User: The target is a bacterial GIY-YIG domain-containing protein, with this sequence: MVSRASEASRGPPHIVYYVYILQCSDTSFYVGSTTNLEDRVLAHNAGRGSAYTSKRRPVRLMYMEHFETEAEAVKRERQLKRWSAEKKRSLISGDIQTLKRLSKRYRD

The starting nanobody is: QVQLQESGGGLVQAGGSLRLSCAASGRTFGTVLIGWFRQAPGKEREFVAAVIWLGDITYNADSVKGRFTISRDNAKNTVSLQMNSLKPEDTAVYYCAAIPPRGSSGEYTHYWGQGTQVTVSS

The two are predicted to dock like this:
Amino acid sequence: MVSRASEASRGPPHIVYYVYILQCSDTSFYVGSTTNLEDRVLAHNAGRGSAYTSKRRPVRLMYMEHFETEAEAVKRERQLKRWSAEKKRSLISGDIQTLKRLSKRYRD
Amino acid sequence: QVQLQESGGGLVQAGGSLRLSCAASGRTFGTVLIGWFRQAPGKEREFVAAVIWLGDITYNADSVKGRFTISRDNAKNTVSLQMNSLKPEDTAVYYCAAIPPRGSSGEYTHYWGQGTQVTVSS
């Protein structure tokens, strides 16, 4: 026997919301959001992603962030869409700089 | 939340090949990069190779360029490092690392495997 509150709280699987940046064939960037990143990238490359990317295939995934809620992901997507290409490149390169930092000495 | 287990290390003669594997388990939350690092005795840990999620874009250290190939198998949730034309200078403990994407929590946590020894004899 379950109450309405108990069923809701035991609930559904966690949904992860992604915000992502693609680099298009003309080197421009596309920002989107999705709950299934792999399928979405495939759709873009099949010409079913957006009008912008369909004309600029192939596209490559360059960056992603994850969020626990749709509202957070939508807010971030809108923010990143307004950023310049230079600022998007800086965000992308930050992940590589993190890799380089992991190469530094870590013992005391 | 992510556990990493390396395998495939061992002893090999110079010029030989080895393939390392890194199995990821737990919640991988769309890890942005999975990569390999190595540490030889008395040296700093250094970057070897990494792949962006979905396996399309790779990065290699200059010292291994053209000899090592990183690849990802999404179905098995594994990343492999194919090491060809091995040199004694490649002798090290090899570590797998996962770097999760940035997100709403602001948390940023690296995950490391325990390492696997690769020894290249002359």

Where does it sit?

Advisor: It spans the target's strand from Arg60 to His66 and a helical face bearing Asp95, Ile96, Leu99 and Leu102. Every structure and binding outcome here is a prediction, with nothing measured. Numbering runs sequentially along each chain, without an antibody scheme. Mutations are in the nanobody, and each design is built on and compared with the incumbent, the best so far.

User: What does tryptophan 53 to methionine do?

Advisor: Predicted affinity falls. This CDR2 tryptophan only grazes the target's Met64, yet the variant cannot be placed reliably. The ring may help shape its loop.

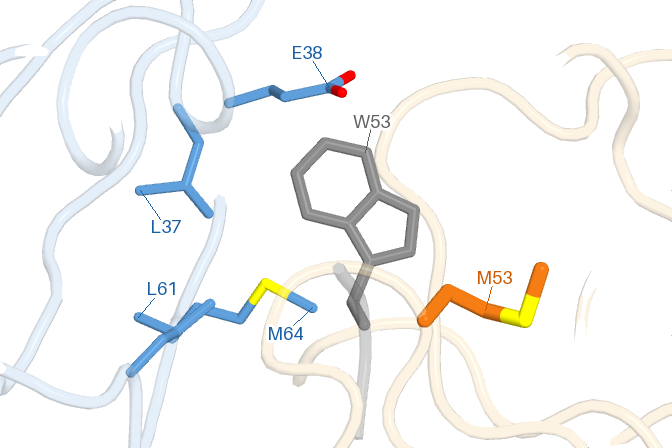
Tryptophan 53 to methionine near target Leu61 and Met64, with the old side chain gray, the new orange and target residues blue. Dashes in these pictures mark polar contacts in a single prediction; the text counts only contacts that most of the models share.

User: And isoleucine 52 to leucine?

Advisor: It is a poorer predicted binder. Ile52 in CDR2 brushes the target's Leu61 and Met62, while leucine yields no dependable pose. The isomers are similarly hydrophobic, so branching may matter.

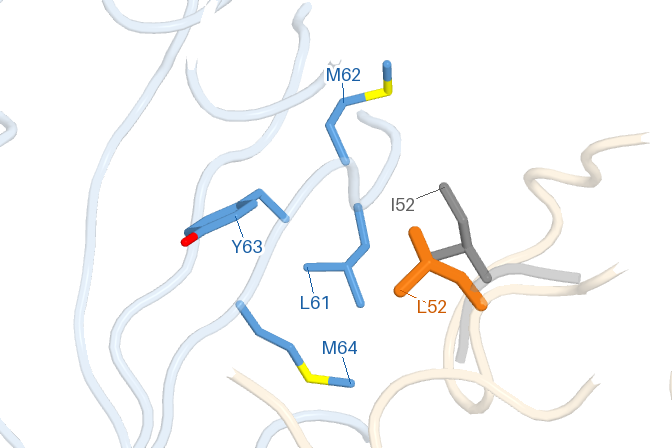
Isoleucine 52 to leucine beside target Leu61 and Met62.

User: Arginine 102 to asparagine?

Advisor: Predicted affinity falls, and the pose becomes uncertain. In CDR3, Arg102 makes a backbone hydrogen bond with the target's His66 and a salt bridge with its Asp95. Short, neutral asparagine cannot supply that bridge, a plausible cause.

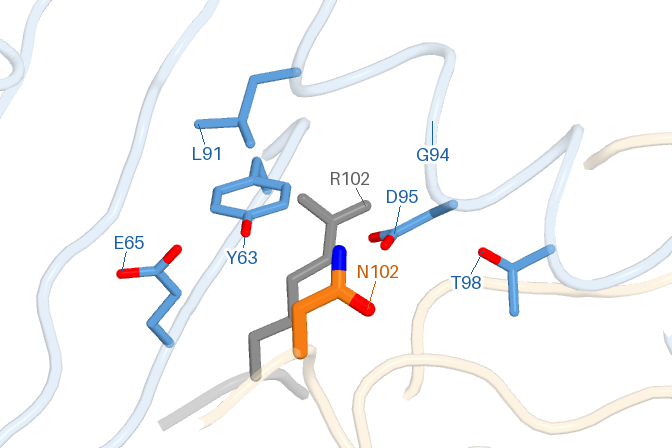
Arginine 102 to asparagine near target Glu65 and Asp95.

User: What about glycine 30 to isoleucine?

Advisor: Predicted affinity rises, making this the incumbent. The CDR1 glycine scarcely reaches the target's Tyr18 and Met64, whereas isoleucine packs against Met64. The added hydrophobic contact seems to outweigh nanobody Phe47 leaving the target's Leu99.

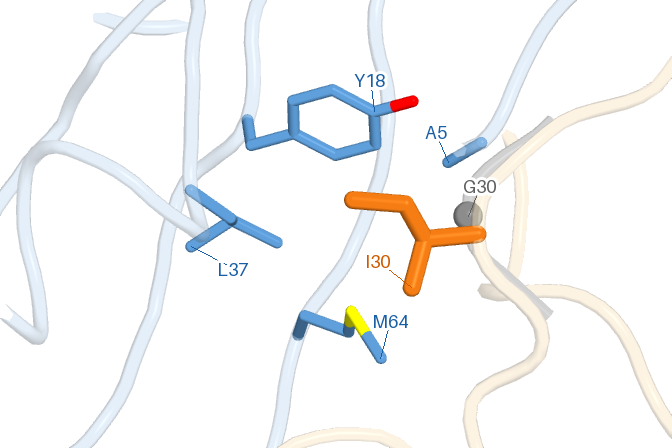
Glycine 30 to isoleucine near target Tyr18 and Met64.

User: How about isoleucine 57 to valine, proline 101 to arginine and histidine 110 to aspartate together?

Advisor: This is a far better predicted binder and becomes the incumbent. In CDR3, proline lies along the target's Met64 to His66. Arginine instead packs on its Tyr63, hydrogen-bonds to its Met64 backbone and forms a salt bridge with its Asp95. Nanobody Val57 keeps the target's Arg60 but loses Met62, and Asp110 meets the target's Leu102 as histidine does. The pose shifts, moving nanobody Ile30 onto the target's His66. The salt bridge is an appealing explanation, but no mutation is isolated.

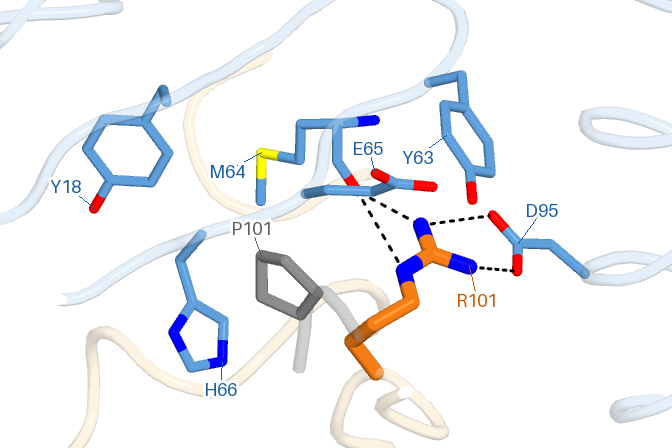
Proline 101 to arginine among target Tyr63, Met64 and Asp95.

User: Valine 32 to asparagine?

Advisor: Predicted affinity falls. Val32 in CDR1 lightly touches the target's Met64 and Asp95. Asparagine hydrogen-bonds to that aspartate, while nanobody Trp53 loses the methionine. The bond may not repay the cost of taking an amide out of water.

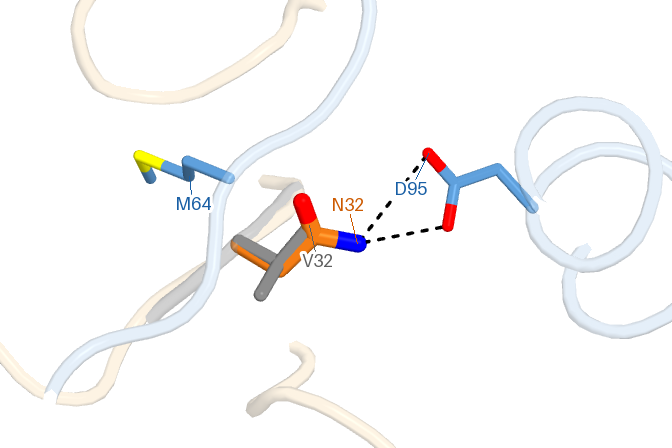
Valine 32 to asparagine beside target Met64 and Asp95.

User: Arginine 27 to tyrosine, leucine 33 to glutamate and leucine 54 to phenylalanine?

Advisor: Predicted affinity falls sharply, with no trustworthy pose. In the incumbent, Arg27 grazes the target's Glu68, Leu33 packs on its Asp95 and Leu99, and Leu54 on its Tyr18, Leu37 and Glu38. Glutamate beside an aspartate and a leucine looks unfavorable, though any of the mutations could contribute.

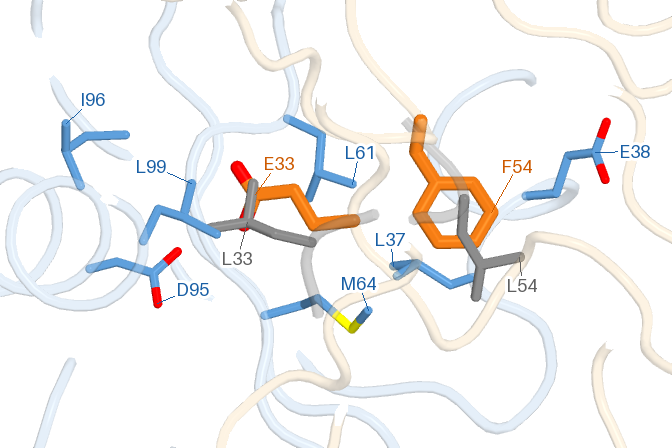
Leucine 54 to phenylalanine and leucine 33 to glutamate, with target Leu37, Glu38, Asp95 and Leu99.

User: Isoleucine 99 to leucine?

Advisor: The result is a better predicted binder, and the new incumbent. This CDR3 side chain moves from the target's Leu102 to its Asp95, Thr98 and Leu99. Nanobody Leu33 also gains the target's Ile96, and Phe47 trades a hydrogen bond to the target's Ser103 for packing on its Lys100. Leucine's shape apparently fits the helical face better.

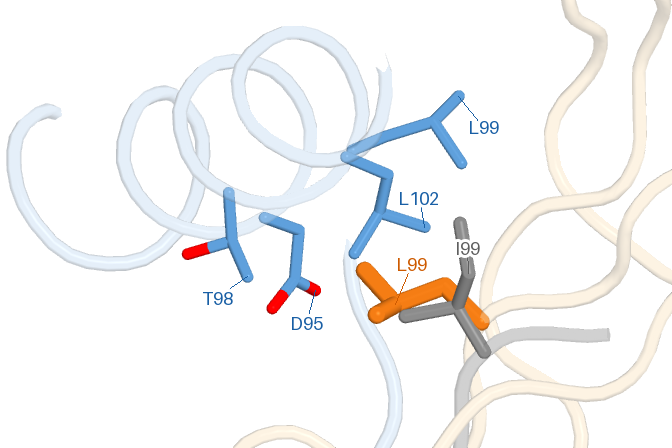
Isoleucine 99 to leucine against target Asp95, Thr98, Leu99 and Leu102.

User: Phenylalanine 29 to tyrosine, leucine 33 to phenylalanine and arginine 101 to lysine?

Advisor: This design is a much poorer predicted binder. Position 29 loses the target's His66, and position 33 its Ile96. Lysine keeps arginine's charge but loses both the bridge to the target's Asp95 and the bond to its Met64 backbone. Charge alone may not suffice, although the losses cannot be ranked.

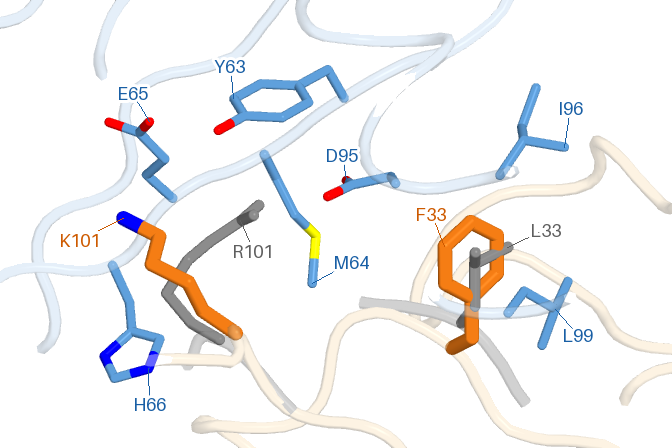
Arginine 101 to lysine and leucine 33 to phenylalanine, with target Met64, Asp95 and Ile96.

User: Tyrosine 59 to arginine?

Advisor: Predicted affinity falls steeply. Tyr59 in CDR2 rests on the target's Ile96, and the variant has no convincing pose. A flexible, charged side chain probably covers that hydrophobic spot poorly.

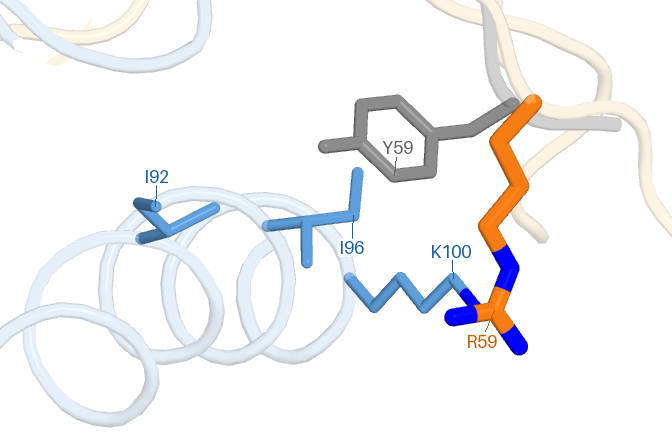
Tyrosine 59 to arginine near target Ile96 and Lys100, with the variant laid onto the earlier pose.

User: What does valine 32 to asparagine do on this incumbent?

Advisor: Here it gives a far poorer predicted binder. Asparagine again bonds to the target's Asp95 and now packs on its Met64. Despite new polar contacts elsewhere, nanobody Arg101 loses its bond to that methionine's backbone, and Phe29 leaves the target's His66. The amide may disturb its neighbors.

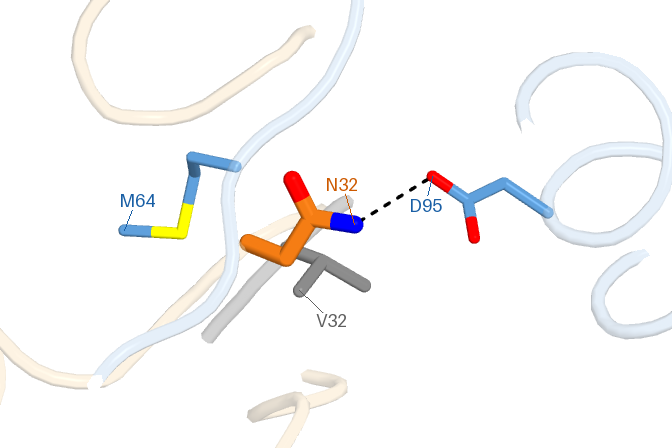
Valine 32 to asparagine near target Met64 and Asp95.

User: Arginine 27 to isoleucine?

Advisor: Predicted affinity falls a long way. Neither residue contacts the target consistently, so the effect appears indirect. The pose shifts, and in CDR1, Phe29, Ile30 and Leu33 lose the target's Val16, His66 and Ile96, respectively.

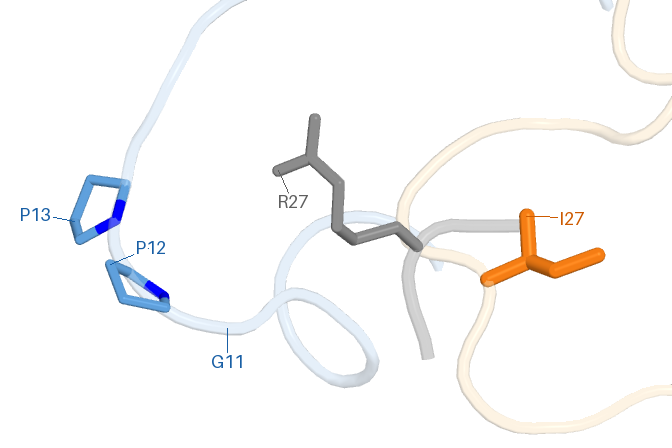
Arginine 27 to isoleucine near target Gly11, Pro12 and Pro13.

User: Serine 104 to glycine?

Advisor: The variant is a much poorer predicted binder. Neither residue has a lasting target contact to explain this. Glycine may loosen CDR3, and nanobody Leu33, Phe47 and Leu99 each lose some packing on the helical face.

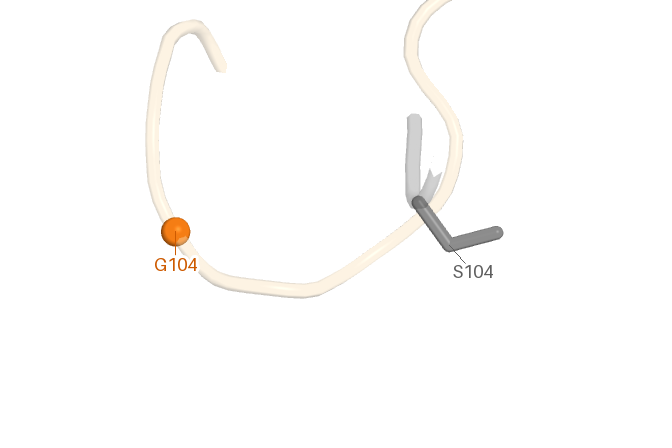
Serine 104 to glycine, with the old binder laid onto the new pose and no target residue close enough to draw.

User: Leucine 54 to methionine, glycine 55 to serine and leucine 99 to serine?

Advisor: Predicted affinity falls heavily. Position 54 keeps the target's Leu37 but loses Glu38, and Ser55 hydrogen-bonds to the target's Leu61 backbone. Ser99 trades leucine's helix packing for a hydrogen bond to the target's Arg101, and the pose shifts. The new bonds may not replace the lost packing, but the mutations are not separated.

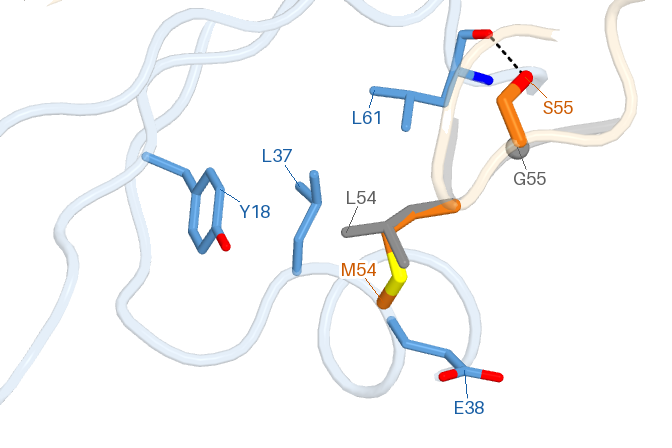
Leucine 54 to methionine and glycine 55 to serine, near target Leu37, Glu38 and Leu61.

User: Phenylalanine 29 to isoleucine, tyrosine 59 to valine and arginine 101 to tyrosine?

Advisor: That makes a far poorer predicted binder, without a reliable pose. It removes the rings resting on the target's Val16, His66 and Ile96, plus a charge paired with its Asp95. Any of these could matter.

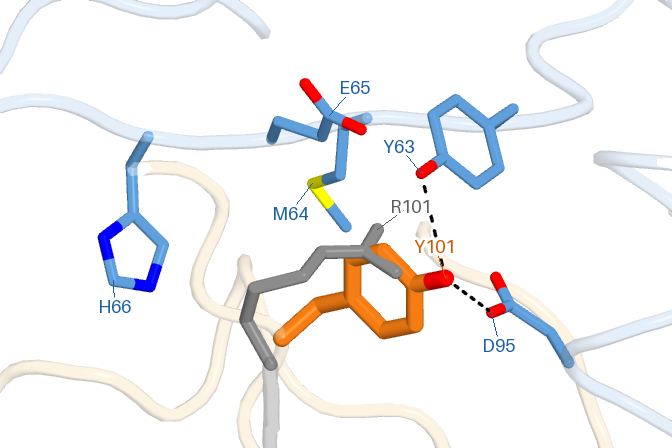
Arginine 101 to tyrosine near target Tyr63, Met64 and Asp95.

User: Threonine 31 to leucine?

Advisor: Predicted affinity rises, and this design takes over as incumbent. Both residues merely skim the target's Met64, so direct contact explains little. Nanobody Trp53 loses that methionine, but Phe29 gains a backbone hydrogen bond to the target's Tyr18, suggesting that CDR1 settles differently.

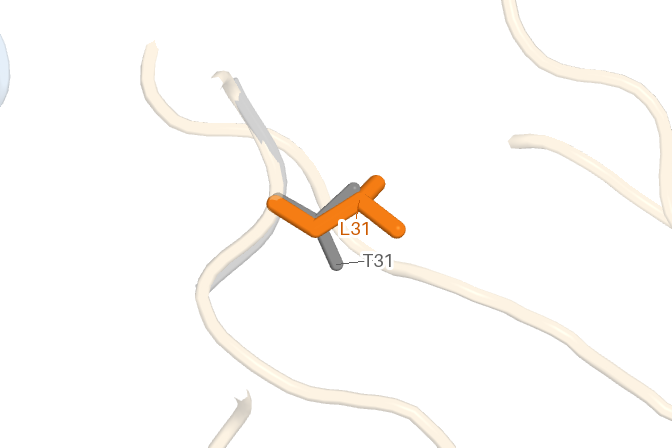
Threonine 31 to leucine, with no target residue close enough to draw.

User: Leucine 33 to alanine?

Advisor: It is a poorer predicted binder. Leucine spans the target's Asp95, Ile96 and Leu99, while alanine hardly reaches the last of these and seems too small. Nanobody Phe29 also loses its bond to the target's Tyr18.

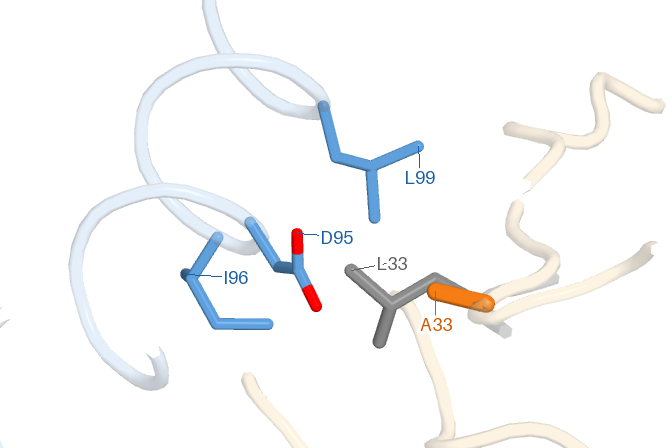
Leucine 33 to alanine facing target Asp95, Ile96 and Leu99.

User: Which design is best overall?

Advisor: The one carrying Ile30, Leu31, Val57, Leu99, Arg101 and Asp110. It is a far better predicted binder than the start, with a confidently modelled interface.

Its sequence is: QVQLQESGGGLVQAGGSLRLSCAASGRTFILVLIGWFRQAPGKEREFVAAVIWLGDVTYNADSVKGRFTISRDNAKNTVSLQMNSLKPEDTAVYYCAALPRRGSSGEYTDYWGQGTQVTVSS

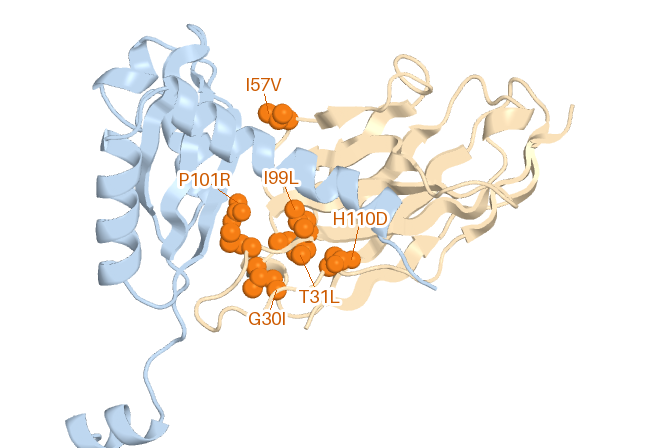
The final complex, with the target pale blue, the nanobody pale orange and side chains differing from the start as orange spheres.

User: What does this target want from a binder?

Advisor: The predictions favor hydrophobic cover for the target's Ile96, Leu99 and Leu102, supplied by nanobody leucines at 33 and 99, Tyr59 and framework aromatics. On the strand side, they favor nanobody Phe29, Ile30 and Ile52, with Leu31 apparently helping indirectly.

Charges pair up around that packing. Nanobody Arg101 meets the target's Asp95, though it is never tested alone. Nanobody Asp56 meets the target's Arg60, and Arg72 and Lys76 meet its Glu38.

The predictions argue against asparagine at nanobody position 32, alanine at 33, arginine at 59 and asparagine at 102. They also favor keeping the nanobody's Arg27, Trp53 and Ser104, whose replacement lowers predicted affinity despite little direct contact.